The target is a DUF4252 domain-containing protein from Cytophagales.

Target sequence: MKKLVILILVCWGCGGKLSDEQRKRLHDGMATQDIKRISDADMQAAALKFGQSVFADLQKIDKSLSKKTKMDSFAAKRDLRIFMLEPNDSTLLEIEKALVDAYVTGTDIGMVGENLQNIGEDSILFTKPVFKDKPDGSQQFSYAIGIKMAKKTVILASPSL

Starting minibinder sequence: SAKYGKLLIYQSNKPQAEIALKEGKLDGLEKRVSRIISAFKDLADALEKSKDPKEKEIRRNAKANRREAIRLKKAVQRALQ

The two are predicted to dock like this:
């Protein structure tokens, strides 16, 4: 069986002569081209996995998702925009306001959770609501956590694309 | 509006169910797709008498997405056999 020899030849071909800077420029250019080539469904699948991973890591350092200073520090280290979608926030985009309105009014609990929305042509918004349990057993919307990510970032983070 | 927000939330659930099907994560998936179908139906029914052009567009989108979710349910059922 010649599988090991084939793997060595493939690895040997990766030893190109490009500088690190040239390799980064080529990789960034390929990510831009891949945005045009990648289907919306594949992009949403990658963005969902990326958003879930970021959210899980955030929750490890702030289980209640209530400590804005920790959230901002986490976002800065990852070069991401992470923010809270609060009721009556006039600075929110129309899409963000609509999501909050639906969360506040109440929607089917089984349908409420992770949400992905395209923002323009080059960004994706991941949202997940935070609810508080009430004494009567119902839930009250507090705010949502929003993770805004560039499609380029999603592609670079997703080697299977 | 809350109706537009519901459309957005339900639309996002559909590709999540498609991802689960593609990855073979079938546990509870048929029930999840049935809930998506019902959610779009309820949204469309709630807007049936609306004269607002924006709400008419939301209703049209809900009905189209419901048809797509029904096709997804059939694909899930085939995968479970």
């Amino acid at each position: 069986m010649k599988k090991l020899v084939i793997l060595i030849l493939v690895c040997w071909g990766c030893g190109g002569k490009l500088s690190d800077e040239q390799r980064k420029r080529l990789h960034d250019g390929m990510a831009t081209q891949d945005i045009k080539r990648i289907s919306d469904a594949d992009m949403q699948a990658a963005a969902l996995k990326f958003g879930q991973s970021v959210f899980a890591d955030l929750q490890k350092i702030d289980k209640s998702l209530s400590k804005k200073t920790k959230m901002d520090s986490f976002a800065a280290k990852r070069d991401l925009r992470i923010f809270m979608l609060e009721p009556n926030d006039s600075t929110l985009l129309e899409i963000e306001k609509a999501l909050v309105d639906a969360y506040v009014t109440g929607t089917d609990i089984g349908m409420v959770g992770e949400n992905l929305q395209n923002i323009g042509e080059d960004s994706i918004l991941f949202t997940k609501p935070v609810f508080k349990d009430k004494p009567d057993g119902s839930q009250q919307f507090s705010y949502a956590i929003g993770i805004k990510m560039a499609k380029k970032t999603v592609i670079l983070a997703s080697p299977s694309l | 509006s809350a109706k537009y927000g519901k459309l957005l939330i339900y639309q996002s659930n559909k590709p999540q169910a498609e991802i689960a099907l593609k990855e073979g994560k079938l546990d509870g998936l048929e029930k999840r797709v049935s809930r998506i179908i019902s959610a779009f139906k309820d949204l469309a029914d709630a807007l049936e008498k609306s004269k607002d052009p924006k709400e008419k567009e939301i209703r049209r989108n809900a009905k189209a997405n419901r048809r797509e979710a029904i096709r997804l349910k059939k694909a899930v059922q085939r995968a479970l056999q």

Every structure and binding outcome described here is a computed prediction, and none has been measured.

The first variant carries p.Ala39Gly in the binder's second helix, where alanine grazes target Met111. Prediction for p.Ala39Gly: essentially no change in binding. Glycine makes no lasting contact, while binder Ile9 picks up packing against Met111. The alanine methyl appears dispensable here, and the starting design remains the current lead.

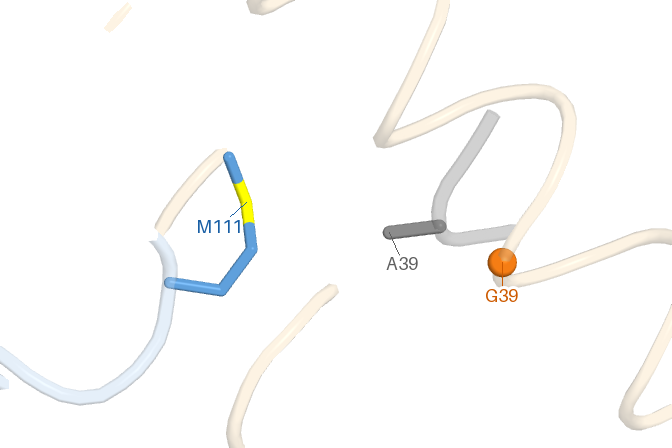
The site of p.Ala39Gly beside target Met111, with the old side chain in gray, the new in orange and the target in blue. In every panel, a dashed line is a polar contact in that particular model; the text follows the consensus of the predictions, so the two can differ.

The change p.Asn61Asp adds a negative charge in the third helix, at a residue with no regular partner on the target. The resulting complex is likely no different from that of the current lead. Aspartate also stays out of contact, which probably explains why the charge is tolerated. The change is not kept.

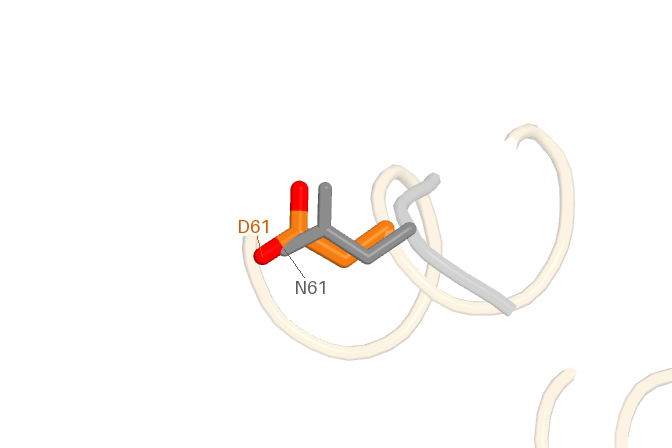
The site of p.Asn61Asp, with no target residue near enough to show.

In the first helix, p.Ser12Val replaces a serine that rests against target Asn115 and hydrogen bonds to the backbone of target Leu116. The predicted effect on binding is strongly negative. The binder can no longer be placed reliably on the target. Valine lacks the hydroxyl and branches close to the backbone, so it plausibly both removes the bond and crowds the target's strand.

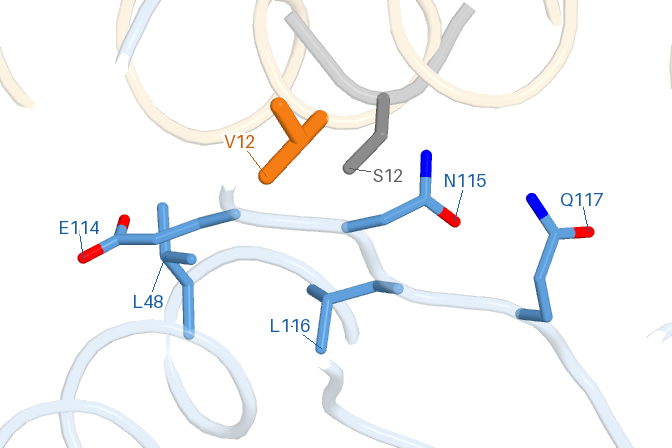
The site of p.Ser12Val with target Leu48 and Glu114 through Gln117.

The change p.Asp42Lys reverses the charge of binder Asp42, a second-helix residue without a persistent target contact. When it is introduced, the complex is predicted to be tighter. Lys42 lies against target Asp108, although binder Lys6 loses its packing with target Thr107 and binder Lys22 loses its salt bridge to the target's own Asp42. A positive side chain probably suits the surroundings of Asp108 better than a second acid does. This variant becomes the current lead.

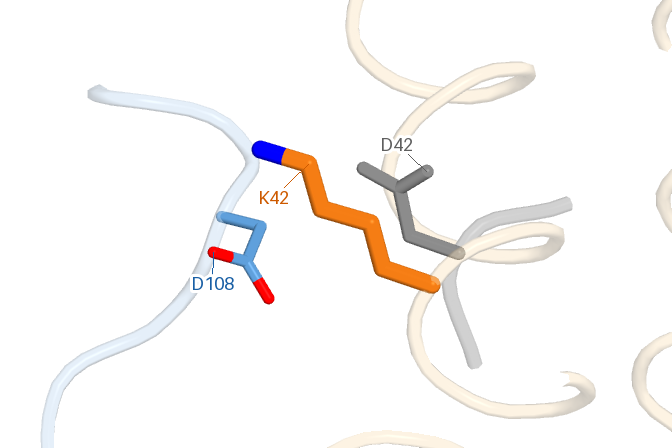
The site of p.Asp42Lys with target Asp108.

Next, p.Gly5Leu adds a side chain where the first helix skims target Ala98, Leu99 and Ala102. Prediction for p.Gly5Leu: a much worse binder. No dependable bound arrangement emerges. Glycine likely allows the binder and target helices to approach so closely that leucine has no room, however well it matches the nonpolar surface.

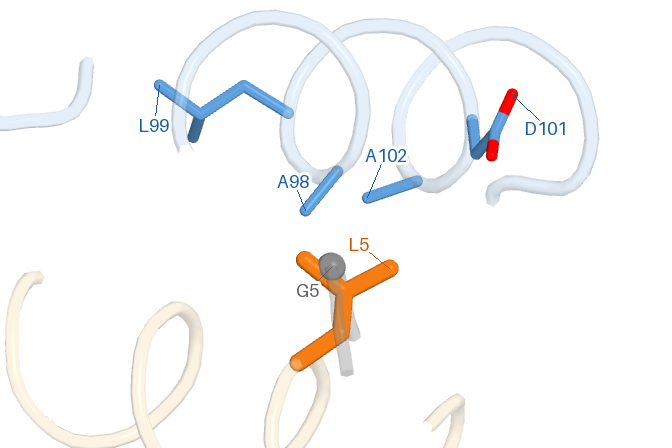
The site of p.Gly5Leu with target Ala98, Leu99, Asp101 and Ala102.

The change p.Leu8Phe alters a first-helix leucine that nestles against target Ile95, Leu99 and Gln117, with a backbone hydrogen bond to Gln117. The complex bearing it is likely far looser than with the current lead. Its geometry is too uncertain to assign contacts. A broad, rigid ring may not fit the space that holds leucine.

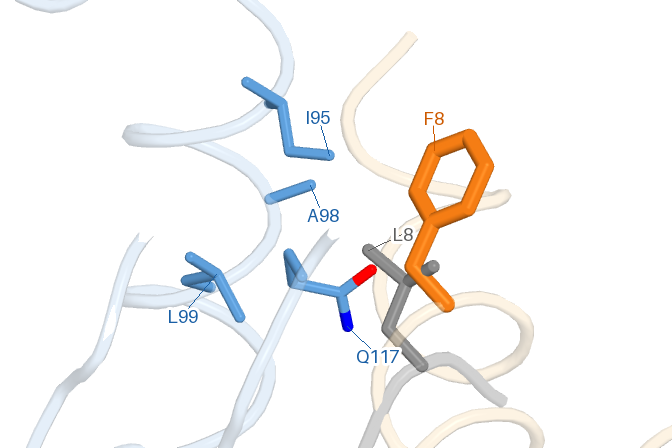
The site of p.Leu8Phe with target Ile95, Ala98, Leu99 and Gln117.

Also in the first helix, p.Lys6His replaces a lysine that only brushes target Ala102, Thr105, Gly106 and Asp108. The computed effect on binding is negative. Histidine settles against target Ala102 and Thr107 and hydrogen bonds to Thr105, so the new contacts do not explain the decline. Losing positive charge near Asp108 is one possible cause.

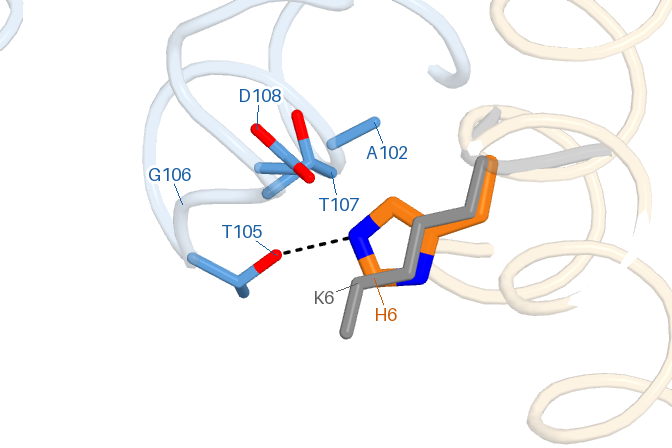
The site of p.Lys6His with target Ala102 and Thr105 through Asp108.

The change p.Ile9Val trims one carbon from a first-helix residue that presses against target Leu99 and Tyr103. With valine introduced, the modelled complex is much weaker. Val9 meets target Val112 instead, and binder Ala2 loses contact with target Asp101. Binder Leu8 gains a backbone hydrogen bond to target Asn115, and binder Tyr10 reaches target Asp108. These gains apparently cannot replace the hydrophobic packing of the longer isoleucine.

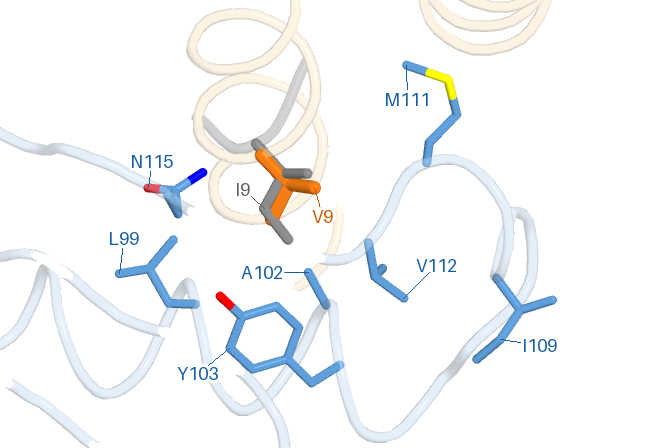
The site of p.Ile9Val with target residues including Leu99, Tyr103 and Val112.

Back in the second helix, p.Ala39Lys replaces an alanine that sits against target Asp108 in the current lead. Prediction for p.Ala39Lys: a far worse binder. Lysine forms a salt bridge with Asp108 and touches target Met111. Binder Leu8 adds a backbone hydrogen bond to target Asn115, while binder Ile9 and Tyr10 gain packing with Met111 and Asp108, respectively. None of this accounts for the loss. Since glycine is tolerated in the starting design, the position may simply need to stay small.

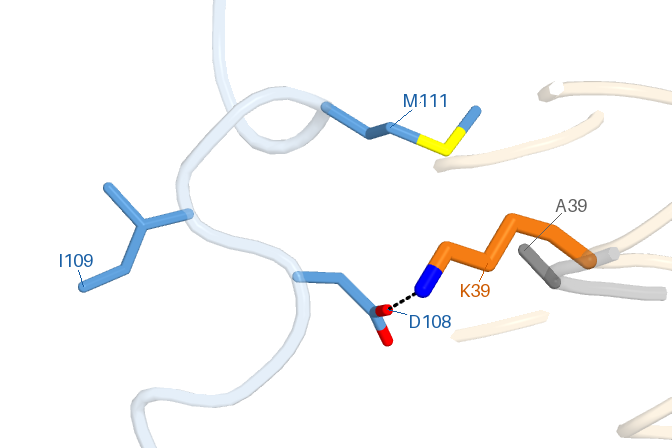
The site of p.Ala39Lys with target Asp108, Ile109 and Met111.

The change p.Leu8Met puts an unbranched chain in place of the leucine lying against target Ile95, Leu99 and Gln117. This complex is likely looser than with the current lead. Methionine retains those partners and the backbone hydrogen bond, and also reaches target Ala98. It may fill the site less snugly, or pay more to hold its flexible chain still.

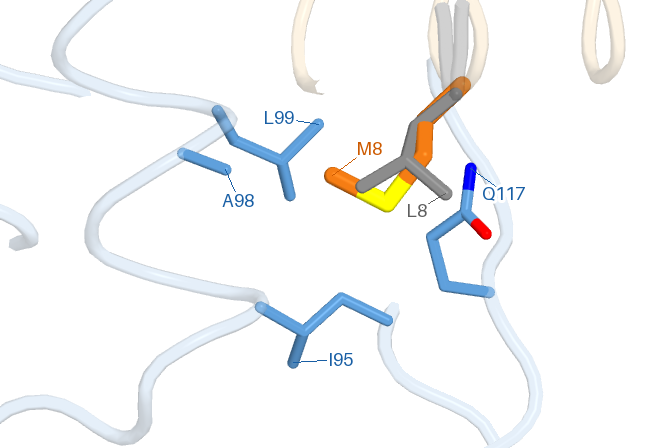
The site of p.Leu8Met with target Ile95, Ala98, Leu99 and Gln117.

At the same position, p.Leu8Gln introduces an amide where leucine covers target Ile95 and Leu99. The expected effect on binding is strongly negative, and no trustworthy placement of the binder is found. Burying a polar group against these nonpolar residues is probably costly. Together, the Leu8 variants suggest that both shape and hydrophobicity matter.

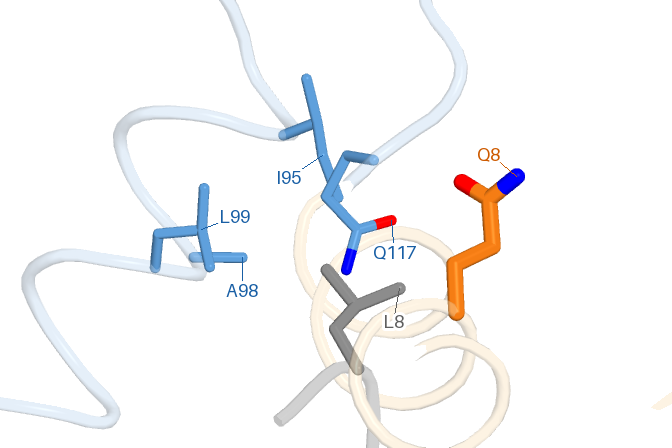
The site of p.Leu8Gln with target Ile95, Ala98, Leu99 and Gln117.

The change p.Arg32Ala shortens a second-helix arginine that has no consistent contact with the target. When it is introduced, the complex is predicted to be weaker. Alanine has no such contact either, so direct interactions offer no explanation. Arginine might contribute through longer-range attraction or by supporting the binder's fold.

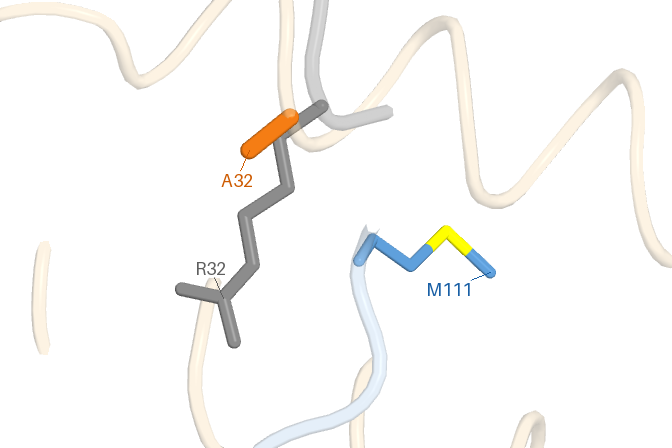
The site of p.Arg32Ala with target Met111.

With p.Gly5Tyr, an aromatic residue replaces the glycine lying just within reach of target Ala98, Leu99 and Ala102. Prediction for p.Gly5Tyr: a much worse binder. As with leucine at this position, the binder finds no convincing seat on the target, which supports the idea that bulk here holds the helices apart.

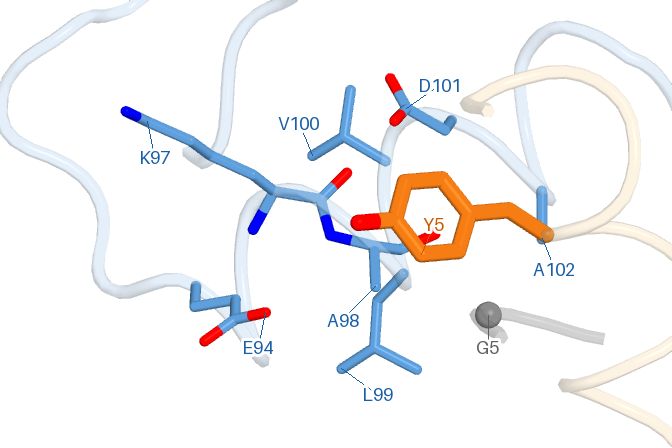
The p.Gly5Tyr variant laid onto the current lead's pose, with target Glu94 and Lys97 through Ala102.

The change p.Arg35Lys exchanges basic residues in the second helix, where arginine lightly contacts target Asp108 and Ile109. The complex is likely about as tight as with the current lead. Lysine leans on Ile109, and binder Lys22 regains its salt bridge to target Asp42. Either long, positive side chain seems adequate, and the current lead keeps arginine.

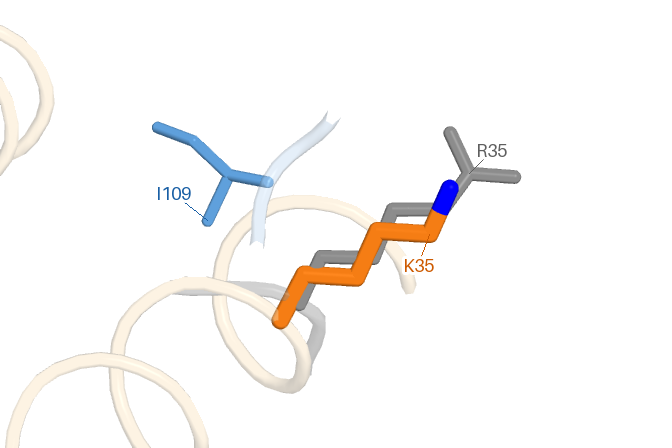
The site of p.Arg35Lys with target Ile109.

The change p.Ser12His replaces the serine that touches target Asn115 and bonds to the backbone of target Leu116. Its predicted effect on binding is strongly negative. Histidine touches both residues but lacks the hydrogen bond. Binder Gln16 loses its packing with target Leu48 and its bond to the backbone of target Glu114, while binder Lys54 gains a salt bridge to target Glu94. As with valine, a larger residue without the hydroxyl seems to disrupt a close polar fit.

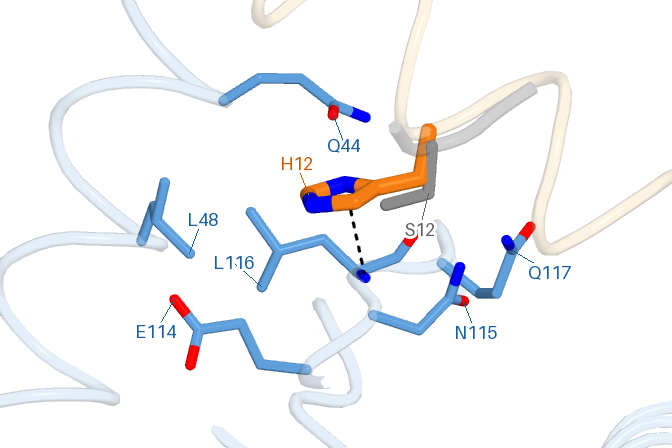
The site of p.Ser12His with target Gln44, Leu48 and Glu114 through Gln117.

The change p.Pro15Thr removes a first-helix proline in marginal contact with target Gln44. With threonine introduced, the computed complex is tighter. Thr15 now rests against Gln44. The fuller contact may help, as may restoring the backbone amide hydrogen that proline denies the helix. This variant becomes the current lead.

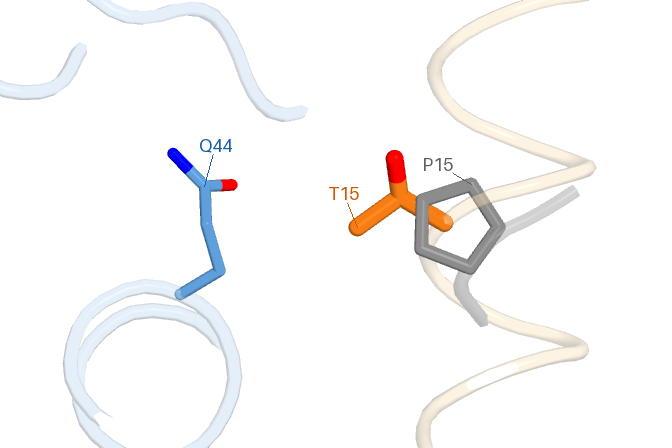
The site of p.Pro15Thr with target Gln44.

The best design overall carries p.Asp42Lys and p.Pro15Thr, and is predicted to bind far better than the starting design, with a confidently modelled interface.

Final sequence: SAKYGKLLIYQSNKTQAEIALKEGKLDGLEKRVSRIISAFKKLADALEKSKDPKEKEIRRNAKANRREAIRLKKAVQRALQ

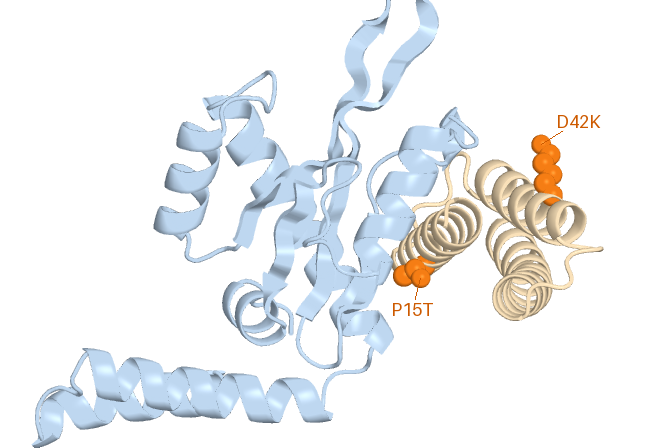
The whole final complex, with the target in pale blue, the binder in pale orange and the side chains changed by p.Pro15Thr and p.Asp42Lys as orange spheres.

The predictions favor a binder whose first helix carries most of the interface. Its hydrophobic center is Leu8, against target Ile95 and Leu99, and Ile9, against target Tyr103 and Met111, with Gly5 apparently leaving room for the target helix. Polar binder residues Ser12, Asn13 and Gln16 hydrogen bond to the target backbone at Leu116, Met111 and Glu114, respectively, and threonine is preferred to proline at binder position 15. Binder Lys22 and Glu23 pair with target Asp42 and Lys49, while binder Tyr10, Ile36 and Ala39 gather around Met111, though most of these supporting residues are untested.

In the second helix, the predictions favor a small residue at 39, arginine over alanine at 32, either arginine or lysine at 35, and lysine over aspartate at 42, even though its contact with target Asp108 is not evident in the final complex. They disfavor bulk at binder positions 5, 12 and 39, histidine at 6, a shorter chain at 9, and aromatic, flexible or polar substitutes at 8. On this surface, preserving the close fit appears to matter more than adding contacts.